Side-chain requirements of a minibinder against a bacterial isochorismatase

The surface considered here, on a bacterial isochorismatase, poses a problem of mixed chemistry. Leucines, valines and prolines lie among acidic side chains and exposed backbone groups, so a binder must cover nonpolar patches without stranding the polar atoms beside them. All structures and outcomes below are computational predictions, with no affinity measurements behind them.

Target sequence: MPIPPIRPYEIPDPADLPPRRDGWSTDPQRSILLIHDMQSYFVDAFEGAPLPDVVANIRAIRDTCDRLSIPTVYSAQPPRQDPEVRGLLTERWGTGIATDDEAAIVAPLAPRPDDLHTVKWRYSAFVRSDLGQTMQELGRDHLIITGIYAHIGCMLTAADAFMRDIRPFLVSDAVADFSAAEHRHTVKYVNEACGAALTTAELLKDLGGTTVDPAC

Starting binder: SALEREVALLYHQLKSLMKPIMTALGLGDQIYDAQERLRQLGTYEAKAEAIARFVARAAREHPDNPRVQELAEAFFATYAKFQEADERFERSQ

Computed backbone of the complex, before any changes:
Amino acid sequence: MPIPPIRPYEIPDPADLPPRRDGWSTDPQRSILLIHDMQSYFVDAFEGAPLPDVVANIRAIRDTCDRLSIPTVYSAQPPRQDPEVRGLLTERWGTGIATDDEAAIVAPLAPRPDDLHTVKWRYSAFVRSDLGQTMQELGRDHLIITGIYAHIGCMLTAADAFMRDIRPFLVSDAVADFSAAEHRHTVKYVNEACGAALTTAELLKDLGGTTVDPAC
Amino acid sequence: SALEREVALLYHQLKSLMKPIMTALGLGDQIYDAQERLRQLGTYEAKAEAIARFVARAAREHPDNPRVQELAEAFFATYAKFQEADERFERSQ
Repeated sequence: MPIPPIRPYEIPDPADLPPRRDGWSTDPQRSILLIHDMQSYFVDAFEGAPLPDVVANIRAIRDTCDRLSIPTVYSAQPPRQDPEVRGLLTERWGTGIATDDEAAIVAPLAPRPDDLHTVKWRYSAFVRSDLGQTMQELGRDHLIITGIYAHIGCMLTAADAFMRDIRPFLVSDAVADFSAAEHRHTVKYVNEACGAALTTAELLKDLGGTTVDPAC
Repeated sequence: SALEREVALLYHQLKSLMKPIMTALGLGDQIYDAQERLRQLGTYEAKAEAIARFVARAAREHPDNPRVQELAEAFFATYAKFQEADERFERSQ
């Protein structure tokens, strides 16, 4: 079954969402930013809101991460996957991305030469990828999760991070999903089971509150 | 150590540039296996050199592919930074 068209919805109001887990805040020295599967193929399913706001929030987060020397990693599914390698995803979603243009990260979030990349093969960005090893080798065990789709790849990546003793921070207004209900489900699941879900504003405050002044 | 983490970051930036080059050459389905083969090498220097040989060959064999040429240029700019950082790290040992 292909990805359905995603009708516009409003990002769930933070007042209607569970609060993040007490005592969980991000540390710039331990963090990596994940921009998860923001490829044209997946983004083009959105008919409008909340995607423009989500993209703007991801940009704001990336800009702050750059100022704090927090690496950015992009996950992306390859085009023209062999059905044998793609496995059960073909039965659920069809054959996937067909072209290099469809596989490209959307222009507002275009990767820079210094950005990191990991190949997305399964729902969790850690499965069959170098993400876990990369984080270990960089000495970073906080994962800031942004992108699409919230209740699938984003949520399952958060759960997988937790099982690896990596603290996931899912940014509730920098993810998007098929519906408001699935979006709310993701926030609830992450806060209750495996990590912290927080807004862009809360994340930027956490990162700013732990900033060490540069020597001048 | 901060030097070791700097070398690791630059290495992972070099490895990250291998993916779009392989994609531009129609080798996207081999990226994971290539990354697994790189893990078998012992040092960041050996891994980065193996990638550099692949990128140099890709650029040489595809002179009319502007995407490959652009990515190779970015790769070798980062490779120079990696070599400088790796040398500093080795001196610190």

The binder is a 93-residue helical protein. Each trial makes one mutation in the template, the best design so far, which is initially the starting binder.

1. Y44Q replaces a tyrosine in binder helix 3 that hydrogen-bonds to target Glu137. Introducing it is predicted to raise binding greatly, and the mutant becomes the template. Gln44 only grazes Glu137, while binder Asp29 gains a salt bridge to target Arg80. Removing the bulky ring may let the binder settle more favorably.

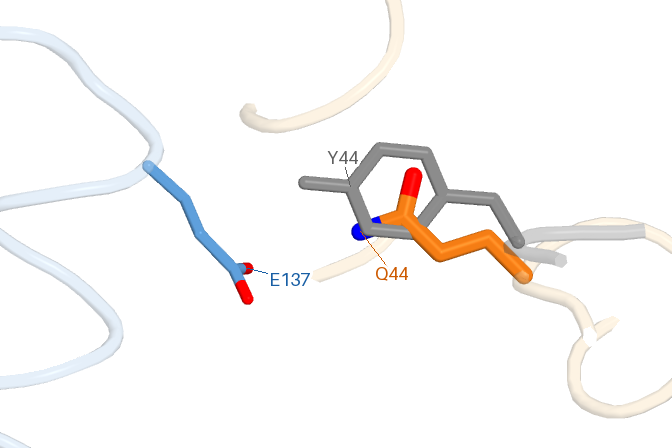
Y44Q beside target Glu137, with the old side chain in gray, the new one in orange and target residues in blue. Dashes in these pictures mark polar contacts in a single prediction; the discussion ignores those that don't recur across predictions.

2. A80P alters an alanine in binder helix 4 that has no persistent target contact. The mutant is predicted to bind far more loosely and is discarded. The proline makes no lasting contact either, but binder Tyr32 loses its packing against target Pro78 and Val119. Lacking an amide hydrogen, proline probably distorts the helix and disturbs the interface from a distance.

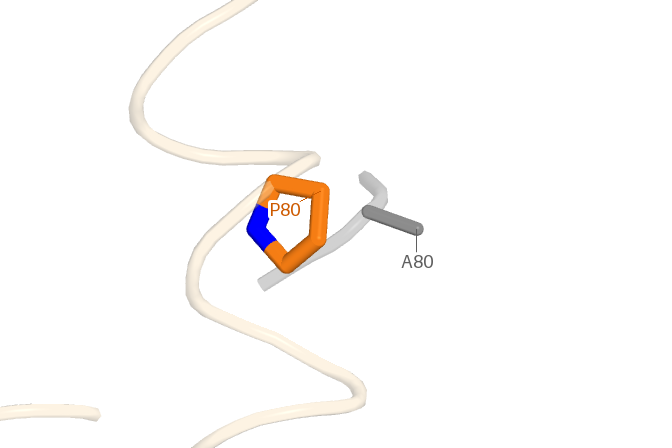
A80P, with no target residue near enough to be drawn.

3. H12F changes a histidine in binder helix 1 that rests against target Leu116 and Thr134 and hydrogen-bonds to Glu137. If the binder takes on this mutation, its predicted engagement is severely impaired, so His12 stays. Phenylalanine lies against target Gln133, Thr134 and Glu137, and other contacts rearrange, with the bridge from binder Asp29 to target Arg80 among the losses. A ring that cannot hydrogen-bond is probably a poor neighbor for these polar residues.

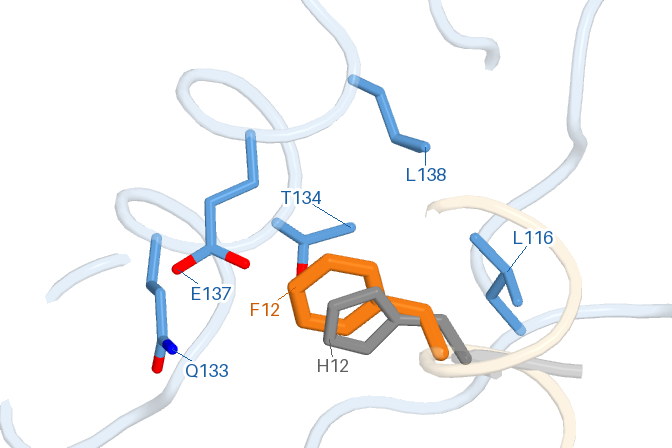
H12F among target Leu116, Gln133, Thr134, Glu137 and Leu138.

4. D29N neutralizes the aspartate in binder helix 2 that pairs with target Arg80. With this mutation, the modelled association deteriorates sharply, and the template is unchanged. Asn29 hardly reaches Arg80, and binder Ala74 loses contact with target Pro113. Because the two side chains are so alike in shape, the lost charge pair is the likely cause in this pose.

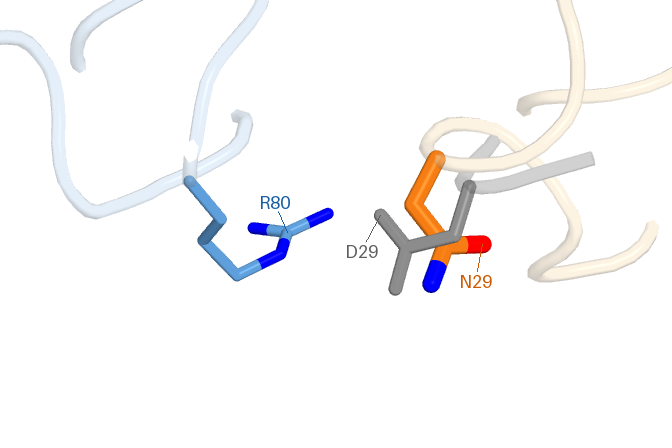
D29N beside target Arg80.

5. L9I isomerizes a leucine in binder helix 1 that lies against target Pro71 and Leu138. In terms of predicted binding, it is a step backward, and Leu9 is retained. Ile9 keeps both contacts and adds target Leu116, but the pose shifts. Binder His12 gains contacts, while binder Arg5, Ala8 and Leu17 lose theirs with target Leu138, Glu137 and Pro113, respectively. Branching close to the backbone may suit this nonpolar patch less well.

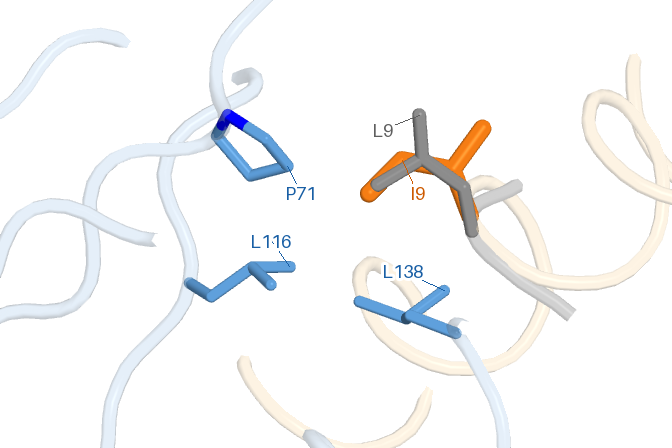
L9I among target Pro71, Leu116 and Leu138.

6. Consider T23I, at a threonine in binder helix 1 that only brushes target Asp100. It helps predicted binding and is carried into the template. The pose shifts, Ile23 settles against target Pro78 and Pro79, and binder His12 gains a hydrogen bond to target Thr134. Several of the surrounding gains and losses also accompany L9I, which suggests that the benefit comes from the new nonpolar contact with the proline rings.

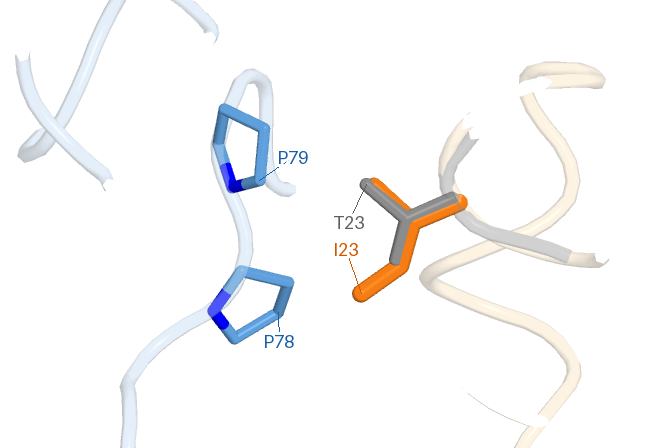
T23I near target Pro78 and Pro79, with the old binder laid onto the new pose.

7. Y11F removes the hydroxyl from a tyrosine in binder helix 1 that has only marginal contact with target Glu137. Introducing it is expected to leave binding essentially intact, and it is not adopted. Phe11 is just as peripheral, so the hydroxyl appears to contribute little.

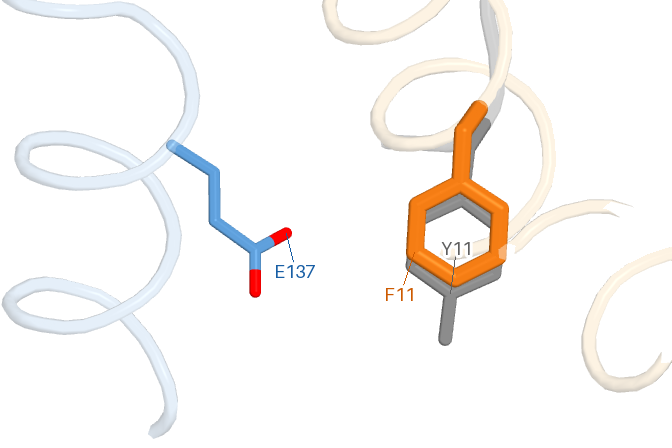
Y11F near target Glu137.

8. H12Y revisits binder His12, which now hydrogen-bonds to target Thr134 and Glu137 and sits against both of them and Leu138. The mutant is predicted to bind more loosely and is set aside. Tyr12 hydrogen-bonds to target Gln133 and Glu137, but gives up the bond to Thr134 and the contact with Leu138. Together with H12F, this suggests that polarity alone is insufficient and that the compact imidazole fits better than a six-membered ring.

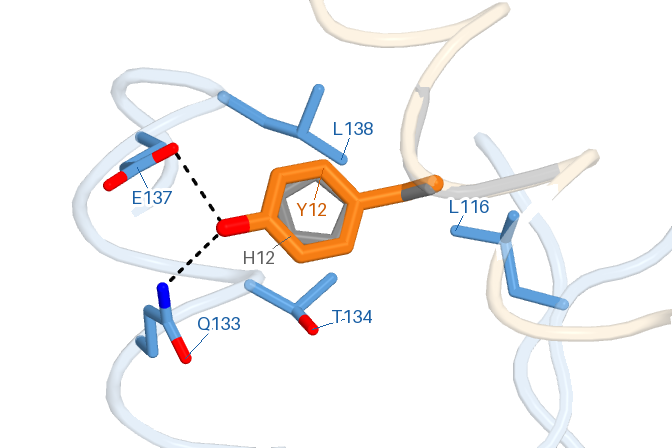
H12Y among target Leu116, Gln133, Thr134, Glu137 and Leu138.

9. P20L replaces a proline in binder helix 1 that has no lasting contact with the target. If the binder takes on this mutation, its predicted engagement is enhanced, and Leu20 joins the template. The leucine reaches target His117. Added packing may explain the gain, as may a more regular helix, and this trial cannot separate the two.

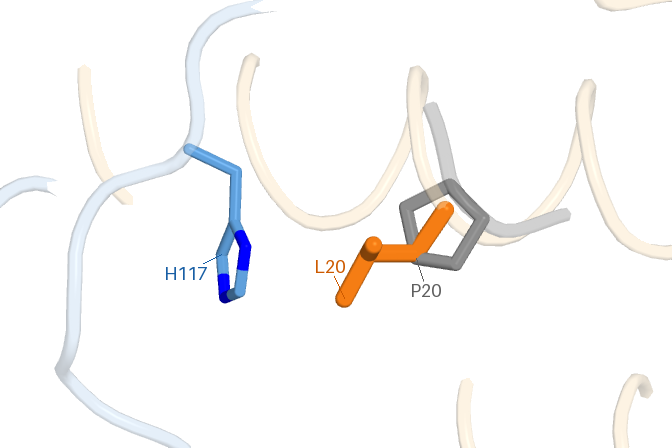
P20L beside target His117.

10. Q13R alters a glutamine in binder helix 1 that hydrogen-bonds to the backbone of target Asp114 and lies along Asp114 and Leu116. With this mutation, the modelled association seems to hold, and the template keeps Gln13. Arginine reproduces those contacts, although binder Arg39 loses a hydrogen bond to target Gln133. Either flexible hydrogen-bond donor apparently serves, with no evident reward for the charge.

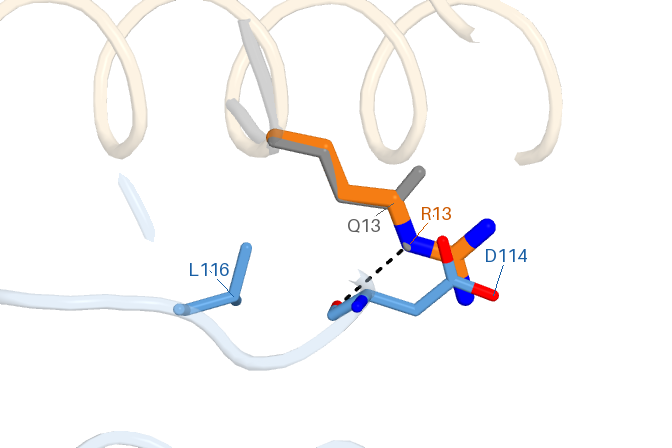
Q13R beside target Asp114 and Leu116.

11. A8N enlarges an alanine in binder helix 1 that skims target Glu137 and Leu138. In terms of predicted binding, it is neither a gain nor a loss, and Ala8 remains. Asn8 adds a hydrogen bond to the backbone of Glu137. At the rim of the interface, such a bond may merely replace one made to water.

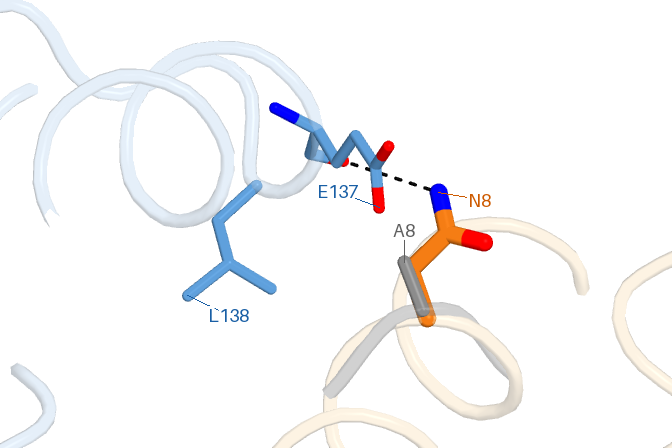
A8N near target Glu137 and Leu138.

12. Consider R5H, at an arginine in binder helix 1 that now makes only glancing contact with target Leu138 and Gly139. It scarcely changes predicted binding and is not kept. His5 rests against Leu138, but this peripheral contact seems to be worth little.

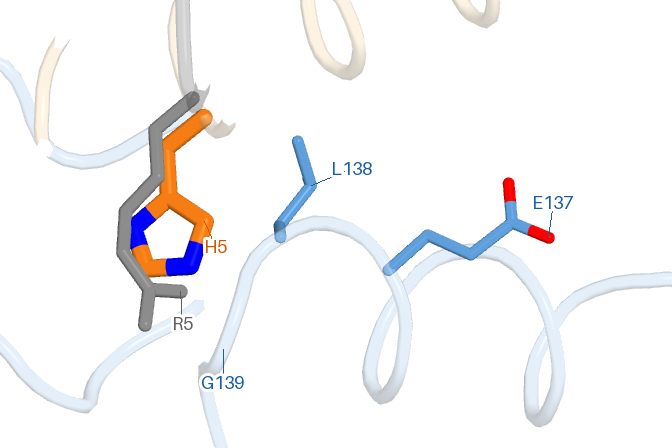
R5H near target Glu137, Leu138 and Gly139.

13. Y32N replaces a tyrosine in binder helix 2 that leans against target Arg128. Introducing it is expected to leave binding much as it is, so Tyr32 stays. Asn32 hydrogen-bonds to the backbone of Arg128, which may compensate for the lost ring contact.

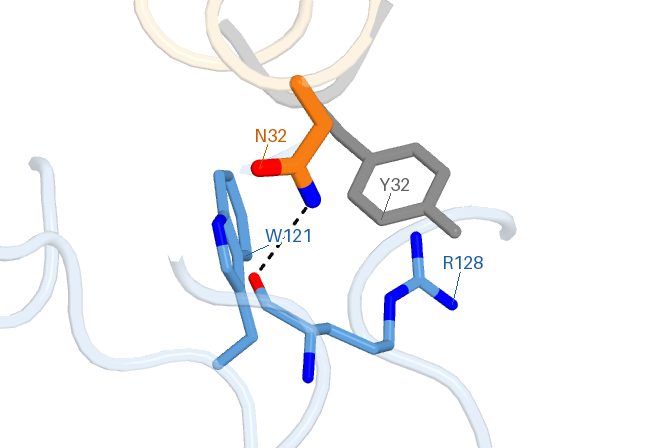
Y32N near target Trp121 and Arg128.

14. D29K reverses the charge of binder Asp29, which in the present template contacts target Asp82 and Val85, hydrogen-bonding to the backbone of Asp82 while lying near its like charge. The mutant is predicted to bind about as tightly as the template and is not adopted. Lys29 forms a salt bridge with Asp82 and still touches Val85, so charge pairing may offset the lost hydrogen bond. The contrast with D29N probably reflects context, since Asp29 no longer has a bridge to target Arg80 to lose.

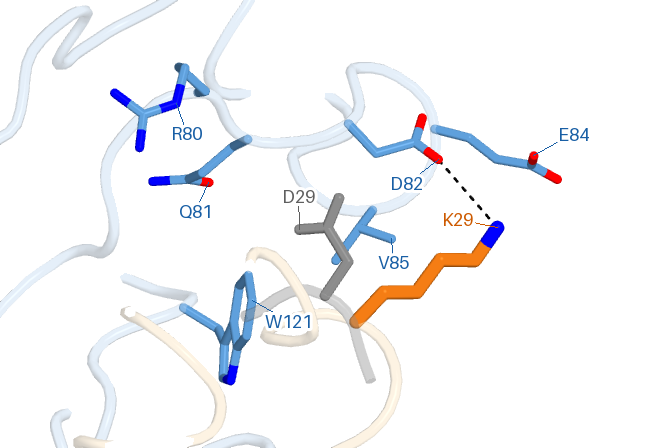
D29K beside the target stretch that includes Arg80, Asp82 and Val85.

15. Q13W places an indole at binder Gln13, which bonds to the backbone of target Asp114 and contacts Asp114 and Leu116. If the binder takes on this mutation, its predicted engagement is impaired, and the glutamine is retained. Trp13 makes the same contacts, so these do not explain the loss. Given that arginine is tolerated, the rigid bulk of the ring may be responsible.

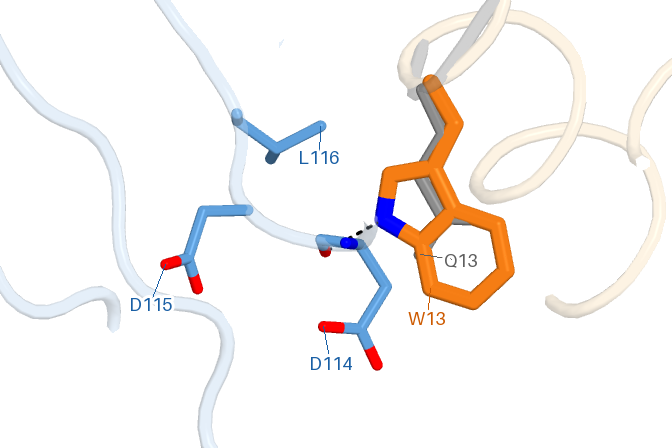
Q13W beside target Asp114, Asp115 and Leu116.

16. K15S shortens a lysine in binder helix 1 that lies against target Asp130 and forms a salt bridge with it. With this mutation, the modelled association appears to hold, and the template is unchanged. Ser15 scarcely reaches Asp130, and binder Arg39 loses its hydrogen bond to target Gln133. The salt bridge seems dispensable, perhaps because water screens it.

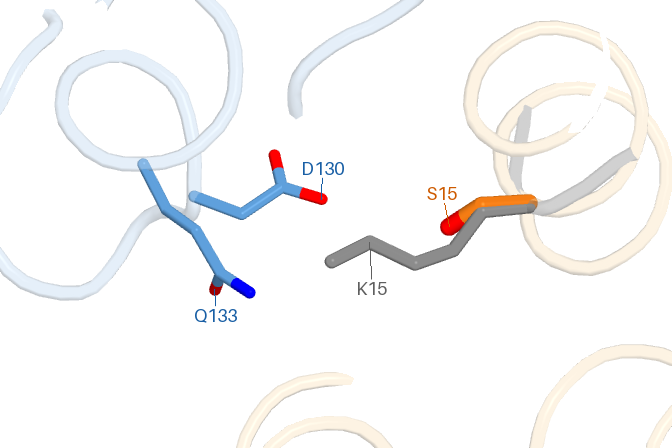
K15S near target Asp130 and Gln133.

17. Q44M replaces binder Gln44, which by now hydrogen-bonds to target Glu137. In terms of predicted binding, it is level with the template, and Gln44 stays. Met44 touches Glu137 without the hydrogen bond. This supports the inference that the benefit of Y44Q lies in exchanging a ring for a slender, flexible side chain.

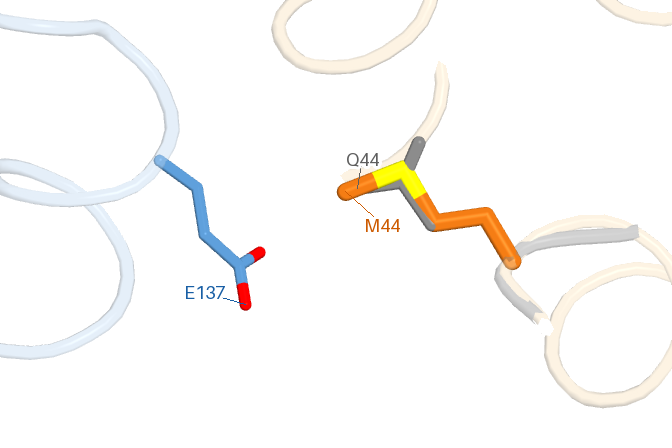
Q44M beside target Glu137.

18. Consider A8R, at the binder alanine that lightly touches target Glu137 and Leu138. It makes no appreciable difference to predicted binding and is not carried forward. Arg8 hydrogen-bonds to the backbone of Glu137, as Asn8 does, and binder His12 picks up contact with Leu138. This rim position appears to accept quite different side chains without rewarding them.

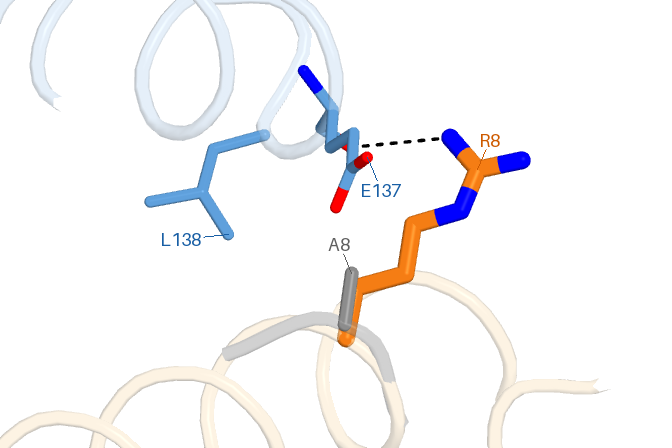
A8R near target Glu137 and Leu138.

The best design overall carries P20L+T23I+Y44Q. It is predicted to bind far better than the starting binder, and its interface is modelled with confidence.

Final binder: SALEREVALLYHQLKSLMKLIMIALGLGDQIYDAQERLRQLGTQEAKAEAIARFVARAAREHPDNPRVQELAEAFFATYAKFQEADERFERSQ

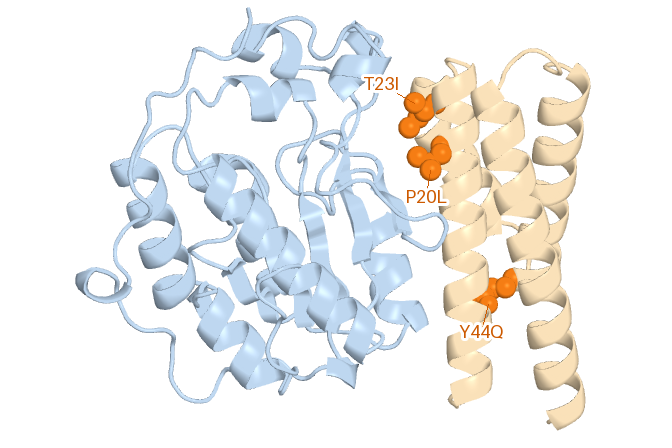
The final complex, with the target in pale blue, the binder in pale orange and the side chains that differ from the start as orange spheres.

The predictions favor an interface carried mainly by binder helix 1. They call for leucine at position 9, against target Pro71, Leu116 and Leu138; histidine at 12, bonded to target Thr134 and Glu137; and a flexible donor, glutamine or arginine, at 13 for the backbone of target Asp114. Aliphatic side chains are favored further along, with Leu20 against target His117 and Ile23 against target Pro78. Binder Ser16 and Lys19 also bond to the backbone of His117, and binder Ile31 covers target Val119, although none of these three is tested by mutation.

Outside helix 1, binder position 44 is best served by a slender side chain such as glutamine or methionine. Position 29 accepts either charge in the final pose, but appears to need its acid when paired with target Arg80. Binder positions 5, 8, 11, 15 and 32 tolerate the substitutions tried, and extra contacts there bring no predicted gain. The models argue against large aromatic rings at binder positions 12, 13 and 44, isoleucine at 9, and proline at the helical positions 20 and 80.